Target, an alpha/beta hydrolase from Pseudomonadota: MTSQHFFIDGPSGQLEAAITLPSGECRGIALVAHPHPLHGGTMDNKVVTTLARTFSRLGLAVFRLNFRGVGQSAGEFDHGIGETDDMLALADHARREQGNLPITLAGFSFGGYVQTRMLERIEVHRLILVAPAVKRFEVGAVPTDTLVIHGEQDEVVPLTDVLDWARPQNLPLTVVPGAGHFFHGQLTLLARIVNNACLRLL

Starting binder, an 85-residue minibinder: GLEKELEKLYDEQEKEFKEELKKHGVDEKKQKEVTKHVMALIRLLIKEFLEENAEDADTPEVQKQAIQKAKNIYTQYFNNFFGED

The predicted pose of the binder on its target:
Amino acid sequence: MTSQHFFIDGPSGQLEAAITLPSGECRGIALVAHPHPLHGGTMDNKVVTTLARTFSRLGLAVFRLNFRGVGQSAGEFDHGIGETDDMLALADHARREQGNLPITLAGFSFGGYVQTRMLERIEVHRLILVAPAVKRFEVGAVPTDTLVIHGEQDEVVPLTDVLDWARPQNLPLTVVPGAGHFFHGQLTLLARIVNNACLRLL
Amino acid sequence: GLEKELEKLYDEQEKEFKEELKKHGVDEKKQKEVTKHVMALIRLLIKEFLEENAEDADTPEVQKQAIQKAKNIYTQYFNNFFGED
């Protein structure tokens, strides 16, 4: 996956970012949010880059950033509040660069929480959550067409927590048997699930 | 007891994780920072598990589950940082 690196002005100072252009005509924008920095969270996290590659192949211009305090990004971890402002700055940049195209939000774990907060800030075409941190962070309700993918054997975010969060909103889940929180050994399957779900929307 | 067994396990995990970061060329400051936070999260998740199962926390079954959960979480983090995909 070939990415172009750059910096944007964020609310806490400069934010390190990257774009992966689609392999053909650009049909939309994807913003992909990384997990907690101390859980291996950077824009180069394996789940994040798997999502980015998948969206690029689906014709989306994919933007990632290192949240405040990660890599070369200024500031300090702000438990999702400031990170939502970071993501908003990236969204604004993406629209200036690519135009007013439909925006797909995706997030892994903590990054999922940030993207659910973005629902209050921008118009979202599609939301994709991978192992969202629904108990540790107060994750609200999401659109009924949200794709939620979770590992059966996730010991960091137990499946029961996600089921309890999803049940009141009648939200379907895609559960991968045998998969843990990081989808180790299952990243190809994760990409296939996302591709198939999003391909039907083209 | 359980607390003693868990602390022994955490010490072993911490030592192994830090050594593996060193083998992968991670500088000493980051070795300490990353390892400390991974172990703090494992400890927190086990504490939450025991609180959610407080009625049965003294049973052999819940105590075995707590130990196994700590091992499972560690393995998931180990594979995330050092495993091949």
């Amino acid at each position: 996956m070939t990415s172009q690196h750059f910096f944007i002005d964020g609310p806490s100072g400069q934010l390190e970012a990257a774009i992966t252009l689609p392999s053909g005509e650009c049909r939309g924008i994807a913003l992909v949010a990384h997990p907690h920095p101390l859980h291996g969270g950077t824009m180069d996290n394996k789940v994040v880059t798997t999502l980015a590659r998948t969206f690029s192949r689906l014709g989306l211009a994919v933007f990632r950033l290192n949240f405040r305090g990660v890599g070369q990004s200024a500031g300090e971890f702000d438990h999702g509040i400031g990170e939502t402002d970071d993501m908003l700055a990236l969204a604004d940049h993406a629209r200036r660069e690519q135009g007013n195209l439909p925006i797909t939000l995706a997030g892994f774990s903590f990054g999922g929480y940030v993207q659910t907060r973005m629902l209050e800030r921008i118009e979202v075409h599609r939301l994709i959550l991978v192992a969202p941190a629904v108990k540790r962070f107060e994750v609200g309700a999401v659109p009924t067409d949200t794709l939620v993918i979770h590992g059966e054997q996730d010991e960091v975010v137990p499946l029961t927590d996600v089921l309890d969060w999803a049940r009141p909103q009648n939200l379907p889940l895609t559960v991968v048997p045998g998969a843990g929180h990081f989808f180790h050994g299952q990243l190809t399957l994760l990409a296939r699930i996302v591709n198939n779900a999003c391909l039907r929307l083209l | 007891g359980l607390e003693k067994e868990l602390e022994k396990l955490y010490d072993e995990q911490e030592k192994e994780f830090k050594e593996e970061l060193k083998k992968h060329g991670v500088d000493e400051k980051k070795q300490k920072e990353v390892t400390k936070h991974v172990m703090a999260l494992i400890r927190l998740l086990i504490k939450e598990f025991l609180e959610e199962n407080a009625e049965d926390a003294d049973t052999p079954e819940v105590q075995k589950q707590a130990i196994q959960k700590a091992k499972n979480i560690y393995t998931q983090y180990f594979n995330n940082f050092f495993g091949e995909d």

The site consists mostly of target loops. The binder's second helix runs past target Leu38, His39, Val156, Lys135 and Arg136. Its third helix lies against target Glu155 and Phe182, and its tail reaches target Lys46. No binder here was made or assayed, so all structures and outcomes are computed. Substituted residues are always the binder's, and the partners they touch are the target's.

Problem: Leu45 rests against Val156, while Asn80 hydrogen-bonds to the His39 backbone and touches Phe182. What do Leu45→Met and Asn80→Arg do to the starting design?

Solution: The variant is far less likely to bind, by the model, and is dropped. It finds no reliable placement on the target. Long, charged arginine may fit poorly, but methionine could also be responsible.

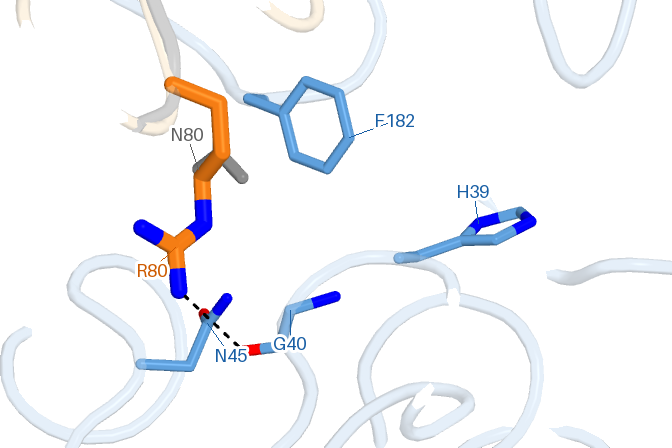
Asn80→Arg near target His39, Asn45 and Phe182, with the old side chain gray, the new one orange and target residues blue. These views use one predicted model apiece and draw its polar contacts as dashes; the text counts only contacts that most of the models share.

Problem: Asn79 touches His184, and Asn80 meets His39 and Phe182. How do Asn79→Ser and Asn80→Leu fare together?

Solution: Predicted affinity falls sharply, so the starting design stays. Again the model cannot settle on a bound arrangement. Leucine's side chain cannot hydrogen-bond, which may matter, though serine's effect is not separated.

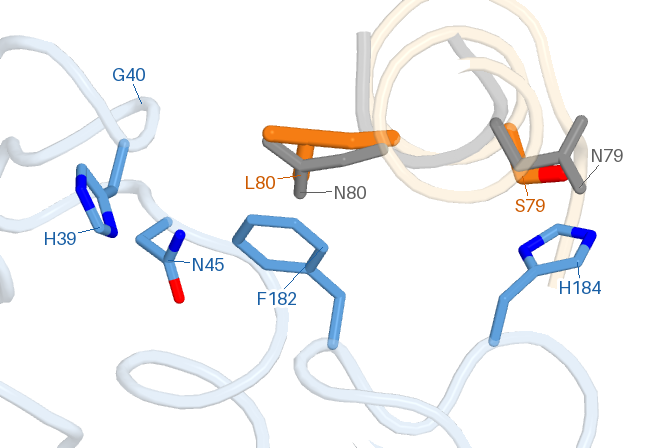
Asn79→Ser and Asn80→Leu near target His39, Phe182 and His184.

Problem: Tyr77 hydrogen-bonds to His39 and lies against His39, Val156 and Phe182. What if Tyr77→Phe accompanies Asn80→His, which replaces the residue bonded to the His39 backbone?

Solution: This variant greatly outperforms the start in silico and becomes the running best. Phe77 keeps the ring contacts without the hydroxyl. His80 still touches Phe182 and now bonds to target Asn45, while binder Gln76 gains a bond to the Glu155 backbone. The largely nonpolar patch may prefer phenylalanine, but neither substitution can claim the gain alone.

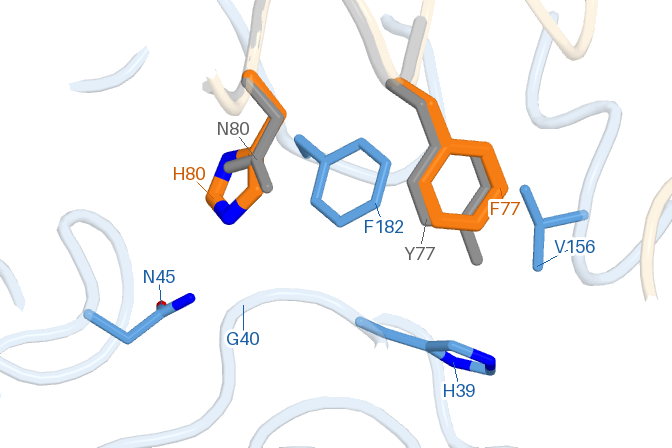
Tyr77→Phe and Asn80→His among target His39, Asn45, Val156 and Phe182.

Problem: His37 leans on Leu38, and His80 meets target Asn45 and Phe182. What follows from His37→Asn with His80→Asn?

Solution: The pair is predicted to strengthen binding and is carried forward. Asn37 adds a hydrogen bond to the Leu38 backbone, and Asn80 keeps both of histidine's partners. The new bond plausibly offsets losses elsewhere, including binder Glu33's contact with Leu38 and the bond Gln76 had just gained.

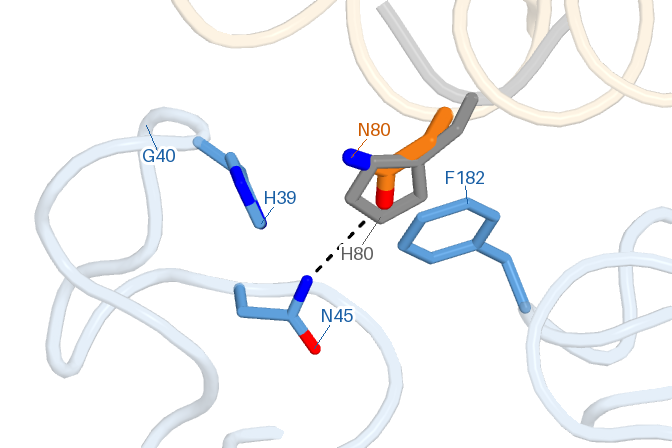
His80→Asn near target His39, Asn45 and Phe182.

Problem: Ile73 touches Glu155, and Gly83 bonds to Lys46 through its backbone. How does the model judge Ile73→Val and Gly83→Val?

Solution: Predicted affinity rises, giving a new running best. Val73 still meets Glu155, and Val83 keeps the backbone bond while adding contact with His184. Binder Gln76 regains its Glu155 bond, and binder Asn80 trades its bond to target Asn45 for one from its own backbone to Lys46. Valine may steady the tail, although the two substitutions are not separated.

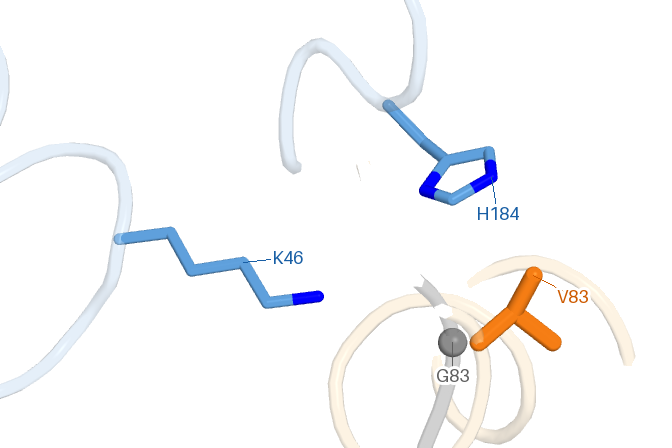
Gly83→Val beside target Lys46 and His184.

Problem: Val34 has no consistent contact with the target. Does Val34→Leu change anything?

Solution: This single substitution is predicted to be beneficial and joins the running best. Leu34 reaches His39, suggesting that the longer nonpolar side chain spans a gap that valine leaves open.

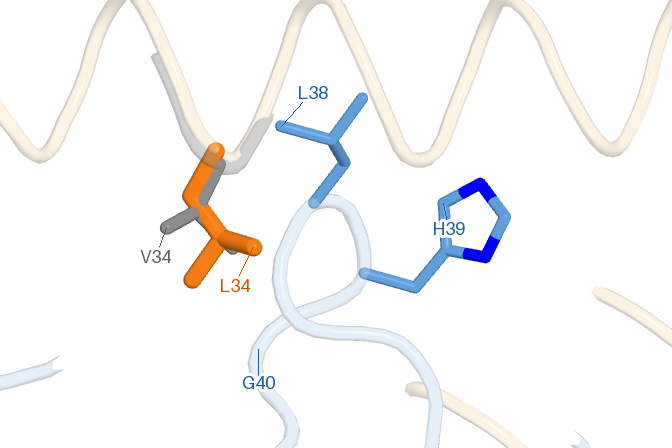
Val34→Leu near target Leu38, His39 and Gly40.

Problem: Asn37 bonds to the Leu38 backbone, and Leu41 lies against His39. What comes of Asn37→Lys with Leu41→Arg?

Solution: The variant underperforms badly in silico and is discarded. Lys37 touches Leu38 without the hydrogen bond, and Arg41 sits beside the positive Arg136. Binder Glu48 loses its salt bridge to that arginine, and binder Leu34 leaves His39. Charge repulsion and the lost bond probably both contribute.

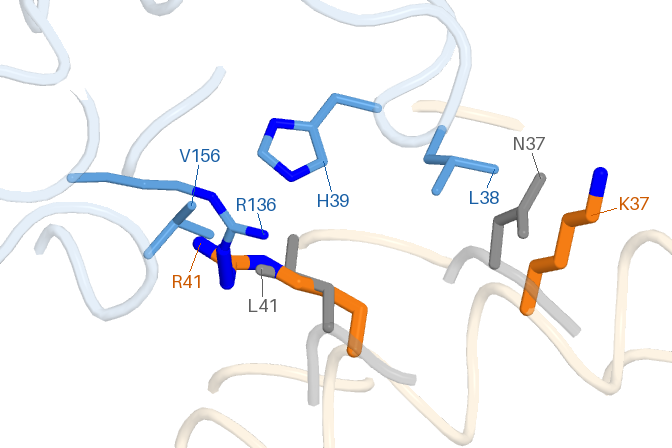
Asn37→Lys and Leu41→Arg near target Leu38, His39 and Arg136.

Problem: Glu52 forms a salt bridge with Lys135. What is the effect of Glu52→Pro?

Solution: It is predicted to be neutral, and the running best stands. Pro52 makes no lasting target contact, so the bridge seems to contribute little, as is common for charge pairs exposed to water.

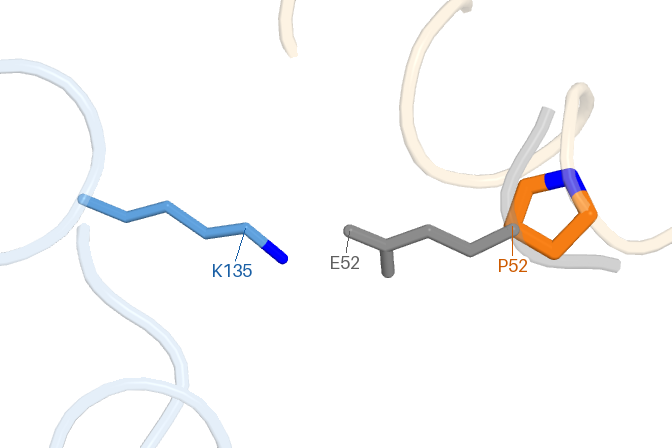
Glu52→Pro near target Lys135.

Problem: Asn79 rests against His184, which Glu84 only grazes. What happens with Asn79→Ile and Glu84→Asp?

Solution: Together they are predicted to weaken binding, and neither is kept. Ile79 still meets His184, Asp84 brushes it and Lys46, and binder Asn80 loses its backbone bond to Lys46. A small shift near the tail could explain the decline.

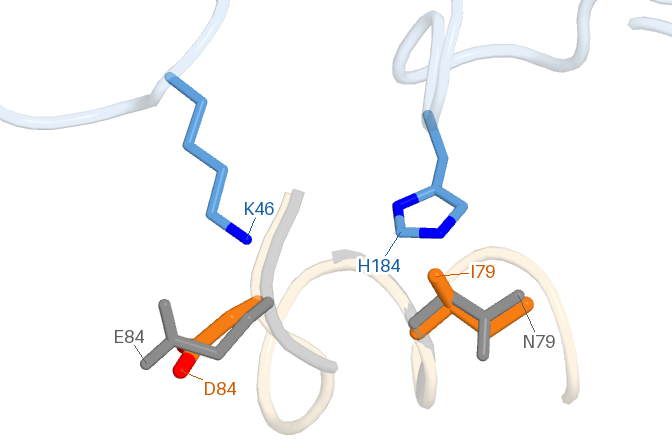
Asn79→Ile and Glu84→Asp near target Lys46 and His184.

Problem: Glu84 skims His184. How does reversing its charge with Glu84→Lys play out?

Solution: Predicted affinity holds about level, and the running best is unchanged. Lys84 only brushes Lys46 and His184, apparently too loosely for its charge to count.

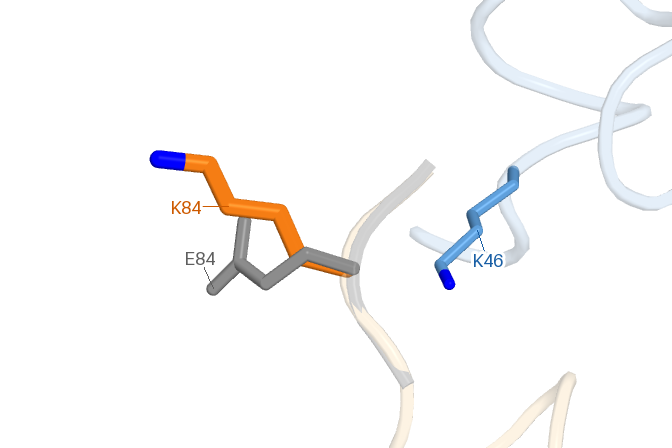
Glu84→Lys near target Lys46.

Problem: Asn72 hydrogen-bonds to Glu155, and Val73 touches the same residue. Where do Asn72→Lys and Val73→Ala lead?

Solution: The variant is about as likely to bind, by the model, and is not adopted. Lys72 touches Glu155 without the bond, and Ala73 hardly reaches it. Binder Lys69 and Asn80 also lose hydrogen bonds, while binder Glu48 gains a salt bridge to Lys135. The contacts do not clearly explain why so much loss is tolerated.

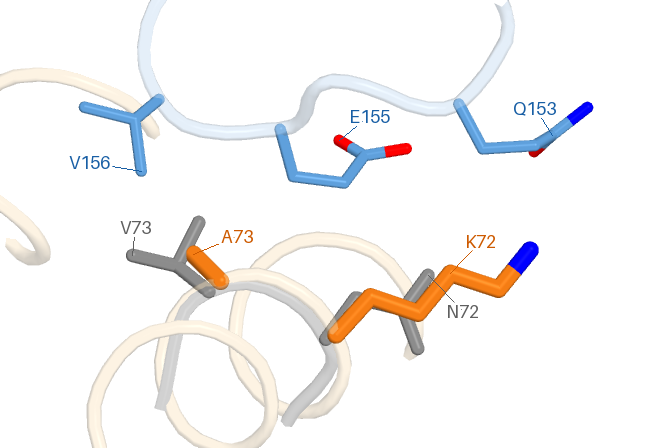
Asn72→Lys and Val73→Ala near target Gln153, Glu155 and Val156.

Problem: Leu34 lies against His39. What does Leu34→Glu do?

Solution: It is predicted to be deleterious, so leucine stays. Glu34 holds no steady partner, and binder Asn37 loses its bond to the Leu38 backbone. A carboxylate probably prefers water to this spot, leaving the neighboring stretch of helix less well anchored.

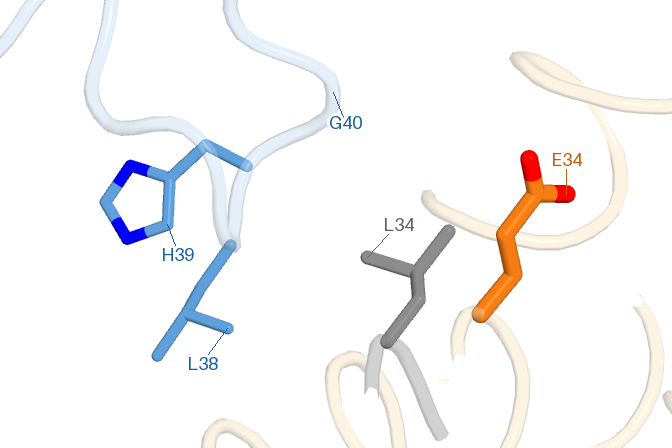
Leu34→Glu near target Leu38, His39 and Gly40.

Problem: Leu41 touches His39. Gln76 bonds to the backbones of Gln153, Glu155 and His181, and contacts Gly180 and Phe182. How do Leu41→Thr and Gln76→Asn compare with the running best?

Solution: Predicted affinity drops steeply, and both are set aside. Thr41 gains a hydrogen bond to His39, but Asn76 keeps only the Phe182 contact. Binder Leu34 also leaves His39, and binder Phe77 leaves Val156. Asparagine, one carbon shorter, probably cannot reach the backbone groups, though threonine may share the cost.

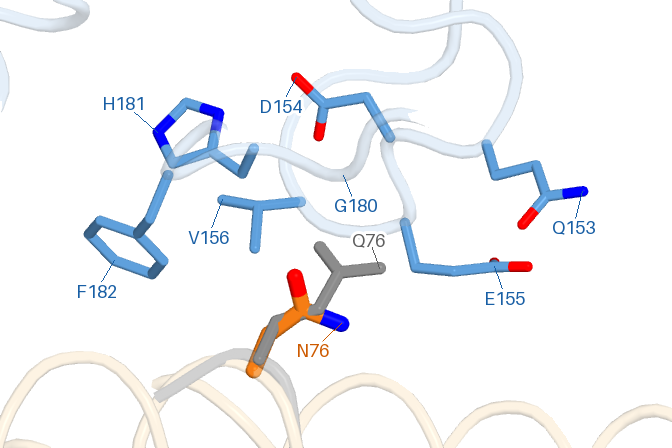
Gln76→Asn among target Gln153, Glu155, Gly180, His181 and Phe182.

Problem: Asn37 bonds to the Leu38 backbone, and Phe81 covers Gly40. What results from Asn37→Ile with Phe81→Asn?

Solution: The model makes this variant much less likely to bind, and the running best remains. Ile37 touches Leu38 but cannot form the side-chain bond, Asn81 has no stable contact, and binder Leu34 loses His39. The hold on this target loop appears to loosen, with either substitution a possible cause.

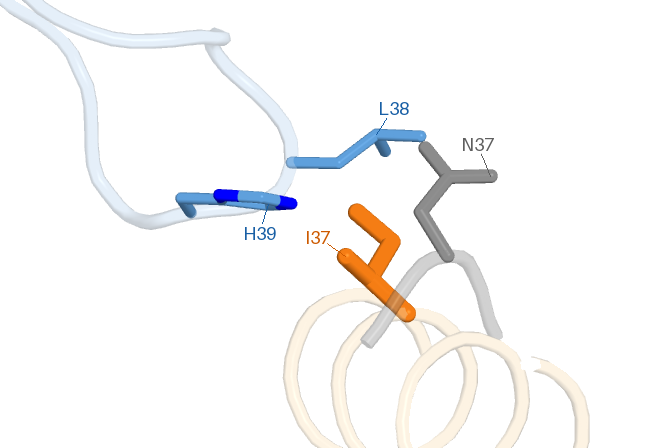
Asn37→Ile beside target Leu38 and His39.

Problem: Glu84 sits at the fringe of His184. What if Glu84→Gln removes its charge?

Solution: The variant performs much like the running best in silico and is not retained. Gln84 only skims Lys46 and His184, again suggesting that charge matters little here.

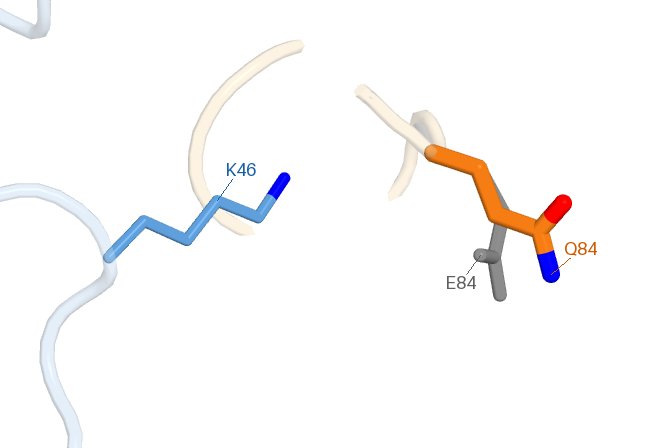
Glu84→Gln near target Lys46.

Problem: Leu34 touches His39, and Lys69 holds Glu155 by a salt bridge and a bond to its backbone. What is the verdict on Leu34→Ile and Lys69→Tyr?

Solution: The pair underperforms in silico and is left behind. Ile34 meets Gly40 instead of His39. Tyr69 keeps the backbone bond but not the salt bridge, and binder Asn72 loses its bond to Glu155. Either the altered shape or the missing charge could be responsible.

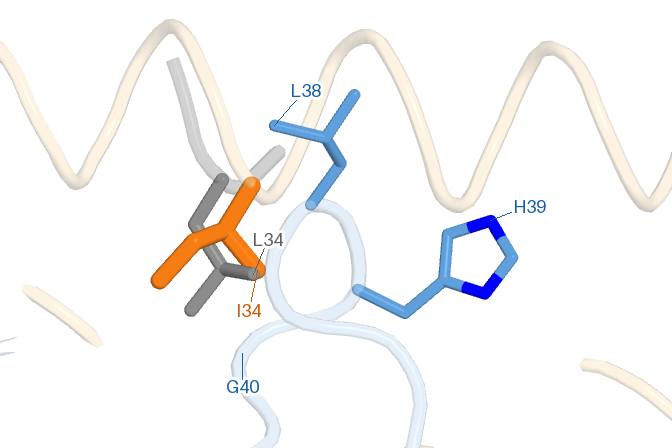
Leu34→Ile near target Leu38, His39 and Gly40.

The overall best design carries Val34→Leu, His37→Asn, Ile73→Val, Tyr77→Phe and Gly83→Val, with Asn80 restored. It far outperforms the start in silico, and its interface is confidently modelled.

Final binder: GLEKELEKLYDEQEKEFKEELKKHGVDEKKQKELTKNVMALIRLLIKEFLEENAEDADTPEVQKQAIQKAKNVYTQFFNNFFVED

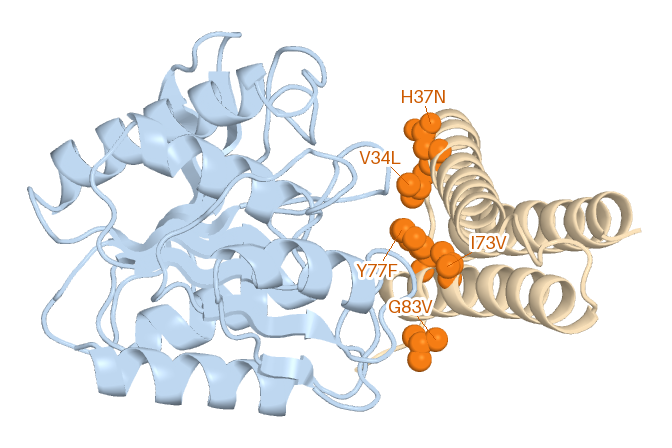
The whole final complex, with the target pale blue, the binder pale orange and side chains that differ from the start as orange spheres.

The predictions favor nonpolar cover over the target's His39 loop and Val156, supplied by binder Leu34, Leu41, Phe77 and Phe81. They also favor amides that reach the target backbone, with binder Asn37 at Leu38 and Gln76 at Gln153, Glu155 and His181. Binder position 80 appears to suit asparagine or histidine, Lys69 complements target Glu155, and Val83 sets the tail against target Lys46 and His184. Binder positions 52 and 84 look permissive.

The predictions disfavor glutamate at binder position 34. With less certainty, since these substitutions came in pairs, they also argue against a positive charge near target Arg136, a shorter side chain at binder position 76, arginine or leucine at 80, and giving up the hydrogen bond at 37.